Design review: a minibinder for a Thermotogota anti-sigma factor antagonist

The target is an anti-sigma factor antagonist from Thermotogota, or possibly one domain of it: MLKVNEENGWSIVHMQDELDMSNSNQFKEEVIRVLIENGKTHVALDFSSLEYIDSSGLGTVVSLHKRCKMNGGKLVIFGISQTLLKLFKLTSLDKALNLYEHKEAVFGSGKQ

The starting design is a minibinder of 70 residues: MTRLERLDRIARLGVDDPEVRRIIREAAEYWGLEPSIIADGLRKYARALREGDPEQERQRYGLEDLILPP

Computed backbone of the complex, before any changes:
Amino acid sequence: MLKVNEENGWSIVHMQDELDMSNSNQFKEEVIRVLIENGKTHVALDFSSLEYIDSSGLGTVVSLHKRCKMNGGKLVIFGISQTLLKLFKLTSLDKALNLYEHKEAVFGSGKQ
Amino acid sequence: MTRLERLDRIARLGVDDPEVRRIIREAAEYWGLEPSIIADGLRKYARALREGDPEQERQRYGLEDLILPP
């Protein structure tokens, strides 16, 4: 079940401890159905509880980024651990995605 | 050939190989990413393989679907 709250024009999705082959497609489908198809196209993924992500999870994040952008919105990520940030940098996805250390940086970036 | 073995072959051929260029273009289109992002990730992995970087397994793991979409 998707944990979401609305703040400052963003739909903030609170990630669980893992995003991998076992749950990534279901997560993607829920975000699309619950948020994007209802016009909520500014999505912030809260990675602060996320401890593990595999290639399926990375693909899901990239797919949601694409979907938000195609719908005139934006996907951002905050609260990412240094361990996971290294993975994003090793794959160069940090250059394609909007990554922030803290939630407050998100609100300063996307209000305009 | 497994997907991981295929990824390693693609990395060894390099981003200037005509078939690798096609693979990068197709992956970029699938994900909606700039081809340069895909190419850059592959270059980093190719370097890690040449240098024996201990992060290469994590890097391969992250790159698998990015380079070879499901």

The site is mostly helical. One stretch of the target runs from Ser55 to Lys69 and includes Leu58, Gly59, Val62 and Lys66. Another runs from Thr83 to Ala96, presenting Leu87, Leu90, Thr91, Leu93 and the loop residue Ser92. Together they offer a nonpolar surface with lysines around it, among them Lys86, Lys89 and Lys95.

On the starting binder, Tyr30 and Trp31 in helix 2 and Leu33 in the following loop meet the first stretch. Ile37, Asp40 and Lys44 in helix 3 meet the region around the target's Ser92, while Gln59, Leu63, Asp65 and Leu66 in helix 4 span both stretches.

All structures and binding outcomes here are predictions, with no laboratory measurement of affinity behind them. Each round makes changes to the binder's parent sequence, meaning the best design up to that point, and is compared with it.

Round 1. Q59G removes the side chain of Gln59, in binder helix 4, which lies against the target's Leu90 and hydrogen bonds to its backbone. Predicted binding is about the same, and the parent sequence stays. Gly59 only grazes Leu90, and the binder's Asp40 also loses its hydrogen bond and packing with the target's Ser92. These contacts appear to be dispensable, at least in this setting.

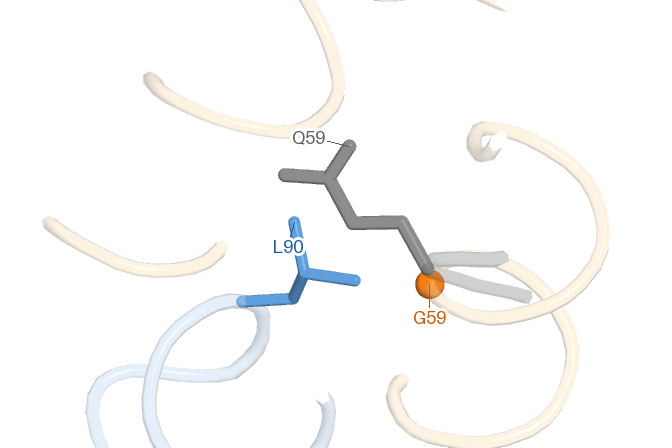
Q59G beside the target's Leu90, with the old side chain in gray, the new one in orange and target residues in blue. In every panel, a dashed line is a polar contact in that particular model; a bond that most other predictions lack is treated as absent in the text.

Round 2. Q59R puts a long, positive side chain in place of the same glutamine and its contacts with the target's Leu90. This is predicted to diminish binding sharply, so it is dropped. Arg59 still rests on Leu90 but makes no hydrogen bond, and the binder's Leu63 comes away from the target's Thr91. Since glycine also gives up the hydrogen bond, the likelier cause is what arginine adds: a bulky cation on a nonpolar patch bordered by lysines.

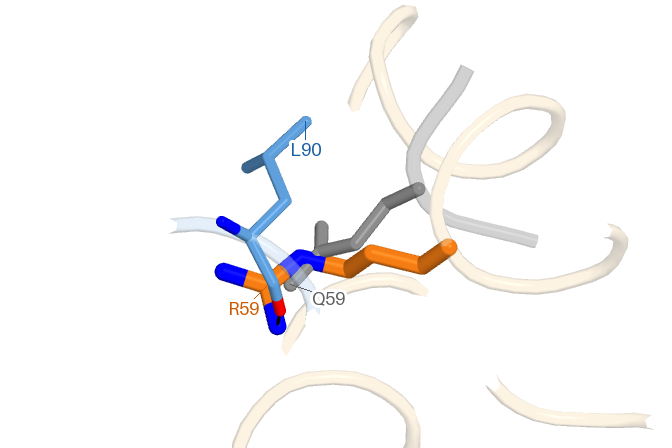
Q59R next to the target's Leu90.

Round 3. K44Q alters binder helix 3, where Lys44 hydrogen bonds to the target's Ser92 and to the backbone of Lys89, while sitting near the like charge of Lys95. The variant is expected to be a much weaker binder and is rejected. No reliable bound arrangement emerges. Glutamine would remove the charge repulsion, but it is shorter and neutral, so the reach and hydrogen bonding of the lysine amine probably outweigh that repulsion.

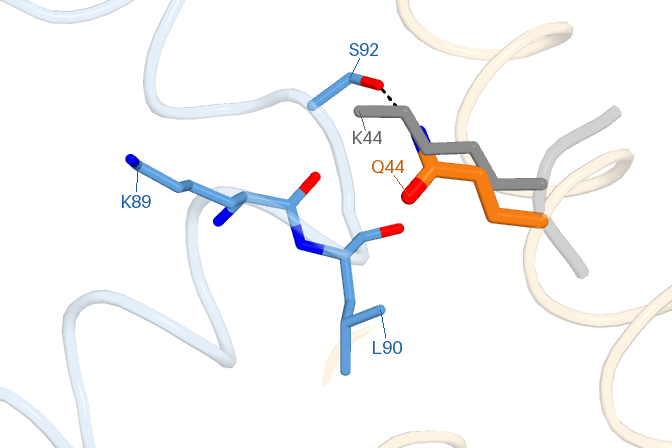
K44Q with the target's Lys89, Leu90 and Ser92.

Round 4. L63G strips the side chain from Leu63, in binder helix 4, which nestles against the target's Thr91. The modelled interaction gets far weaker, and the parent sequence is retained. The binder no longer has a dependable placement on the target. Glycine leaves a gap and favors helix formation much less than leucine does, so both the interface and the helix may suffer.

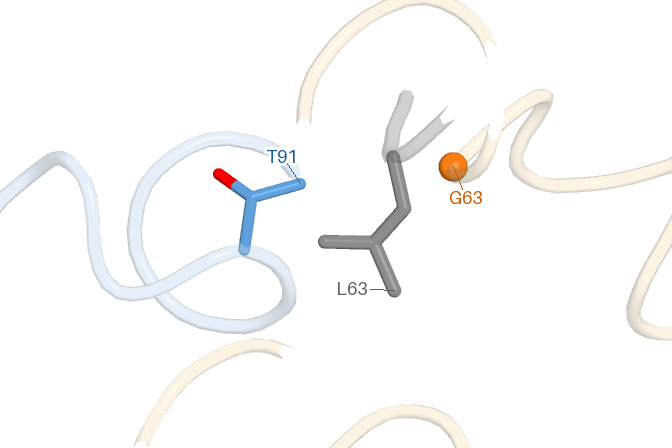
L63G near the target's Thr91, with the variant overlaid on the parent's pose.

Round 5. G62A adds a methyl group in binder helix 4, where Gly62 only skims the target's Ser55, Leu58, Leu87 and Thr91. It is predicted to boost binding, and this variant becomes the parent sequence. Ala62 now packs against Leu87. The methyl plausibly fills a small nonpolar space without crowding it, and alanine should also steady the helix.

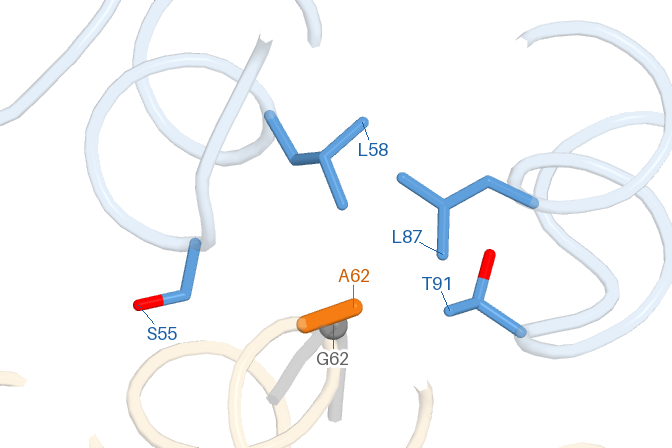
G62A among the target's Ser55, Leu58, Leu87 and Thr91.

Round 6. D65L replaces the acidic Asp65 of binder helix 4, which leans on the target's Ser55, with a nonpolar residue. Expected binding hardly moves, and the change is not adopted. Leu65 leans on Ser55 too. Elsewhere, the binder's Glu55 gains contact with the target's Leu90, while Ala62 loses its contact with Leu87. The acid seems unnecessary, and a small polar serine probably offers leucine little hydrophobic reward.

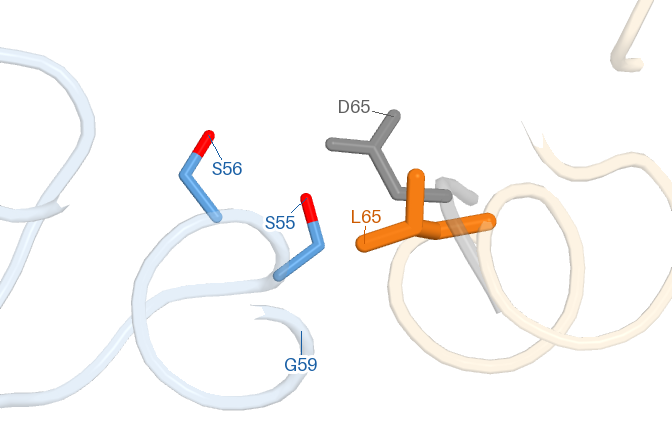
D65L with the target's Ser55, Ser56 and Gly59.

Round 7. E64R reverses the charge of Glu64, a residue of binder helix 4 that just brushes the target's Ser55. The variant is predicted to bind about as well as the parent sequence, which remains in place. Arg64 is equally peripheral, which likely explains the tolerance. Ala62 again slips off the target's Leu87 at no evident cost, suggesting that this contact is not the whole of alanine's benefit.

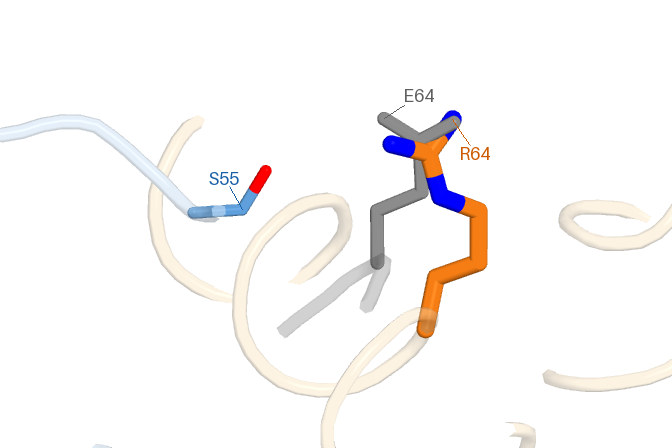
E64R beside the target's Ser55.

Round 8. Y30K+I37V+D65G spans three binder helices. The backbone of Tyr30 hydrogen bonds to the target's Lys66, Ile37 lies against Ser92, Lys95 and Ala96, and Asp65 rests on Ser55. The combination is predicted to bind worse and is set aside. Lys30 keeps the backbone bond, Val37 no longer reaches Lys95, and Gly65 scarcely meets Ser55. The binder's Gly41 gains a backbone hydrogen bond to the target's Ser92, while Ala62 leaves Leu87. Thinner packing, a more flexible helix or a new positive charge near Lys66 could each contribute, and the round cannot separate them.

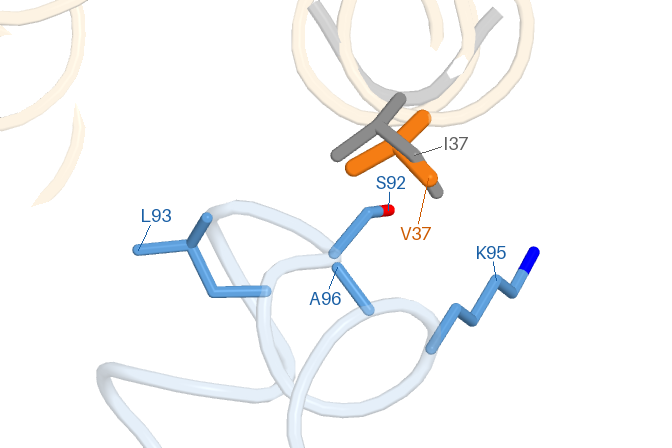
I37V with the target's Ser92, Leu93, Lys95 and Ala96.

Round 9. Y45L swaps an aromatic ring for a smaller aliphatic side chain in binder helix 3, where Tyr45 has no lasting contact with the target. Predicted binding falls steeply, so tyrosine stays. Leu45 has no lasting contact either, and the interface does not explain the loss. The tyrosine may support the binder's own fold and so help position its neighbor Lys44.

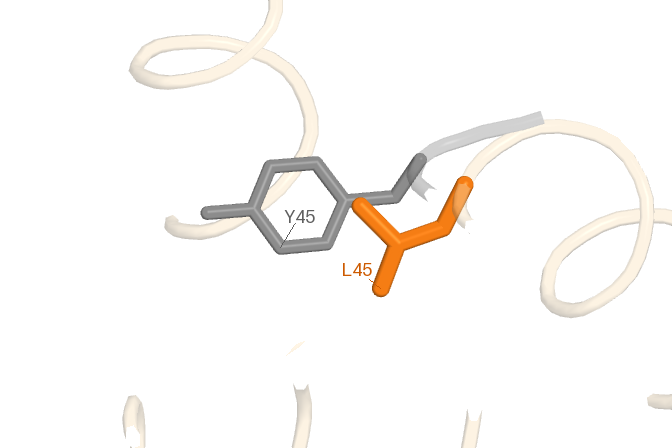
Y45L, with no target residue near enough to be drawn.

Round 10. I37W+Y61R+L66A enlarges Ile37, which sits on the target's Ser92, Lys95 and Ala96, and puts a charge at Tyr61, which grazes Ser55. It also shortens Leu66, which packs against the target's Leu93. The modelled interaction becomes much weaker, and the set is discarded. The complex has no trustworthy structure from which to read new contacts. Tryptophan may be too large for its space, and alanine too short to reach Leu93, but no one change can be blamed.

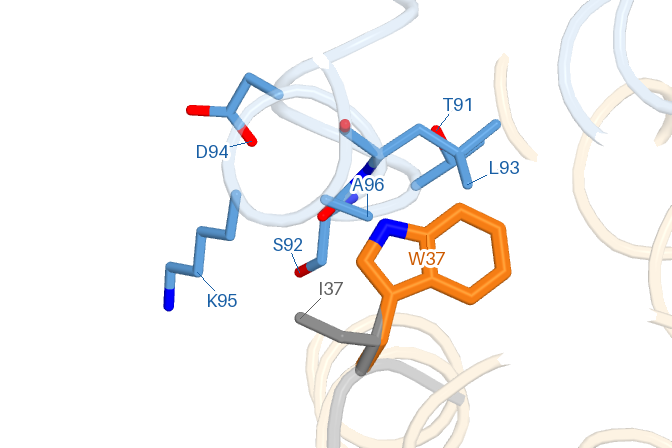
I37W beside target residues Thr91 through Ala96, with the variant overlaid on the parent's pose.

Round 11. Q59M+Y61R+E64R falls entirely in binder helix 4. In this parent sequence Gln59 packs against the target's Leu90 without a hydrogen bond, and Tyr61 and Glu64 lie at the fringe of Ser55. The variant is expected to be a stronger binder, and all three changes are carried forward. Met59 lies on Leu90, the binder's Glu55 gains contact with that leucine, and both arginines stay peripheral. Flexible, nonpolar methionine is a reasonable partner for leucine, and E64R alone made no clear difference in round 7. Even so, the gain cannot be assigned to Q59M, Y61R or their combination with E64R.

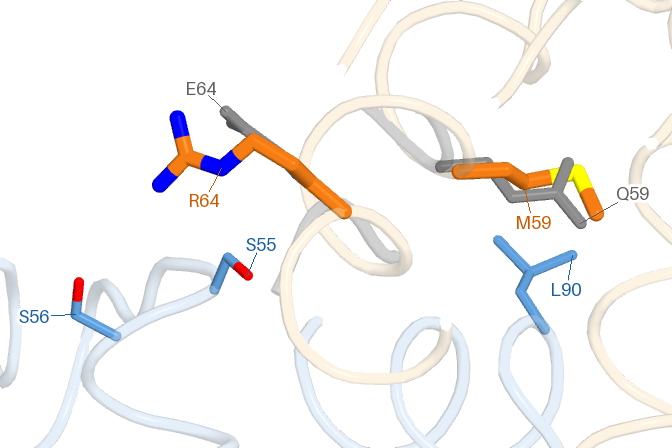
Q59M and E64R with the target's Ser55, Ser56 and Leu90.

Round 12. K44N+R58L+L66F replaces Lys44, with its hydrogen bonds to the target's Lys89 backbone and Ser92, and Leu66, which contacts Leu93. It also replaces Arg58 in binder helix 4, which hydrogen bonds to the target's Thr83 backbone and lies along Leu87. Together these are predicted to diminish binding greatly, and none is kept. Asn44 still bonds to Ser92 but trades the backbone of Lys89 for that of Leu90. Leu58 holds on to Leu87 without the Thr83 bond, Phe66 stays on Leu93, and Ala62 loses Leu87. Giving up the long, charged hydrogen bond donors is a plausible cause, although the larger phenylalanine may also play a part.

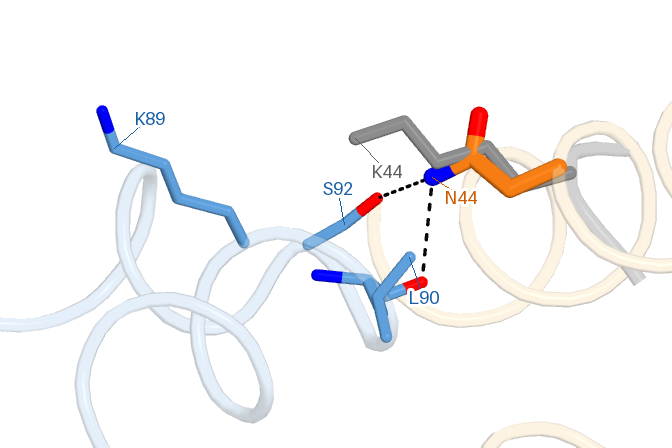
K44N with the target's Lys89, Leu90 and Ser92.

Round 13. K44A cuts Lys44 back to a methyl group, testing on its own the side chain that bonds to the target's Lys89 backbone and Ser92. This design is predicted to bind worse, so lysine is retained. Ala44 makes neither bond and only brushes Leu90, while the binder's Gly41 picks up a backbone hydrogen bond to Ser92. The result again suggests that the lysine amine matters. The contacts do not show why alanine costs less than glutamine did, and the two were tried on different parent sequences.

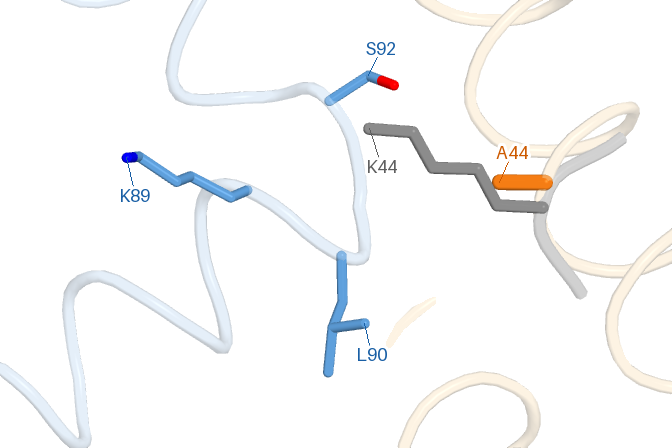
K44A with the target's Lys89, Leu90 and Ser92.

Round 14. E55Q neutralizes Glu55 in binder helix 4, which packs against the target's Lys86 and Leu90 and forms a salt bridge with Lys86. The modelled interaction is essentially unchanged, and the parent sequence stands. Gln55 keeps the Leu90 contact but lets go of Lys86. The salt bridge seems to add little, as is common for charge pairs exposed to water.

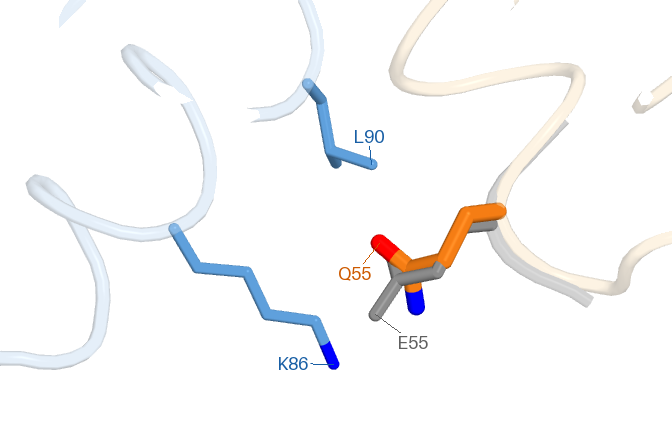
E55Q beside the target's Lys86 and Leu90.

Round 15. R58E+M59Y+A62L reworks binder helix 4, where Arg58 engages the target's Thr83 backbone and Leu87, Met59 covers Leu90, and Ala62 touches Leu87. The result is expected to be a far weaker binder and is not taken forward. Glu58 loses both partners and merely skims the target's Tyr52 and Ile53. Tyr59 packs on Leu90 and bonds to its backbone, Leu62 presses against the target's Ser55, Leu58 and Leu87, and the binder's Glu55 leaves Leu90. The added contacts do not rescue the design. Losing the arginine or crowding the space at position 62 could be responsible, but neither is tested alone.

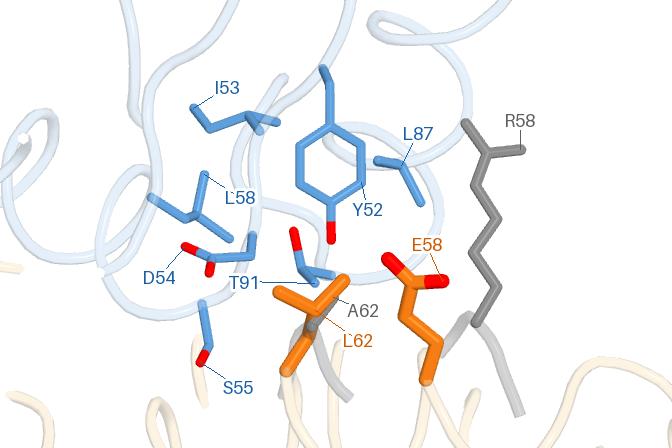
A62L and R58E with the target's Tyr52, Ile53, Asp54, Ser55, Leu58, Leu87 and Thr91.

Round 16. I37T+D40S+L66K changes Ile37, now resting on the target's Lys95 and Ala96, Asp40, which forms a salt bridge with Lys95, and Leu66, the partner of Leu93. Predicted binding drops heavily, and the parent sequence is kept. No convincing bound structure is found. Two nonpolar contact residues become polar or charged just as the counter-charge to Lys95 disappears, and any of these losses could matter.

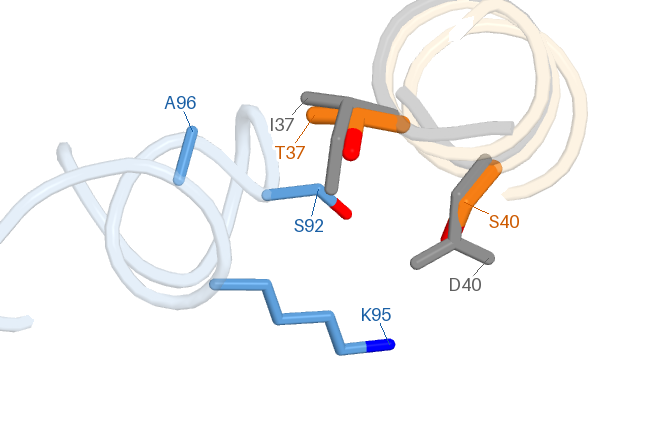
I37T and D40S with the target's Ser92, Lys95 and Ala96, with the variant overlaid on the parent's pose.

The best design overall comes from round 11 and carries Q59M+Y61R+G62A+E64R relative to the start. It is predicted to bind far better than the starting design, and its interface is modelled with confidence.

Its sequence is: MTRLERLDRIARLGVDDPEVRRIIREAAEYWGLEPSIIADGLRKYARALREGDPEQERMRRALRDLILPP

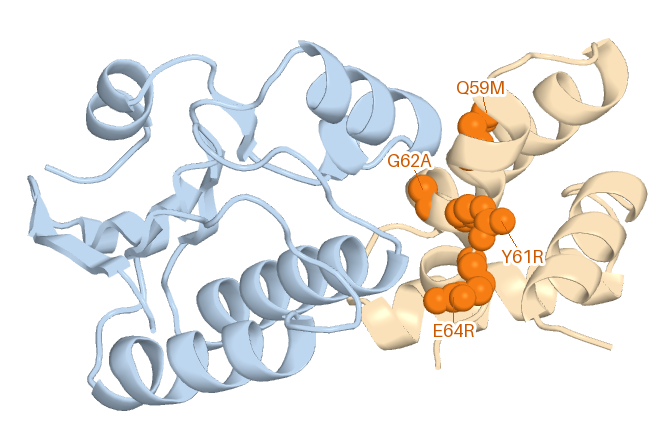
The whole final complex, with the target in pale blue, the binder in pale orange and side chains that differ from the start as orange spheres.

Against this target, the predictions favor closely fitted nonpolar side chains on binder helix 4: alanine at 62 by the target's Leu87, leucine at 63 on Thr91 and, less certainly, methionine at 59 on Leu90. They also favor lysine at 44, reaching the target's Lys89 backbone and Ser92 despite the nearby Lys95. Tyr45 is worth preserving even though it makes no steady contact with the target.

Keeping the binder's Arg58 for the Thr83 backbone, Leu66 for Leu93, and Ile37 and Asp40 around Lys95 is also favored, though the evidence comes only from combined changes. The binder's Trp31 and Leu33 cover the target's Val62 but are untested, and Tyr30 bonds to Lys66 through its backbone.

There appears to be more freedom at binder positions 55, 64 and 65, where the acidic charge can go without a clear predicted cost. The predictions argue against arginine at 59, glycine at 63 and shorter, neutral residues at 44. More tentatively, they discourage bulky residues at 37 and 62 and a small or charged one at 66.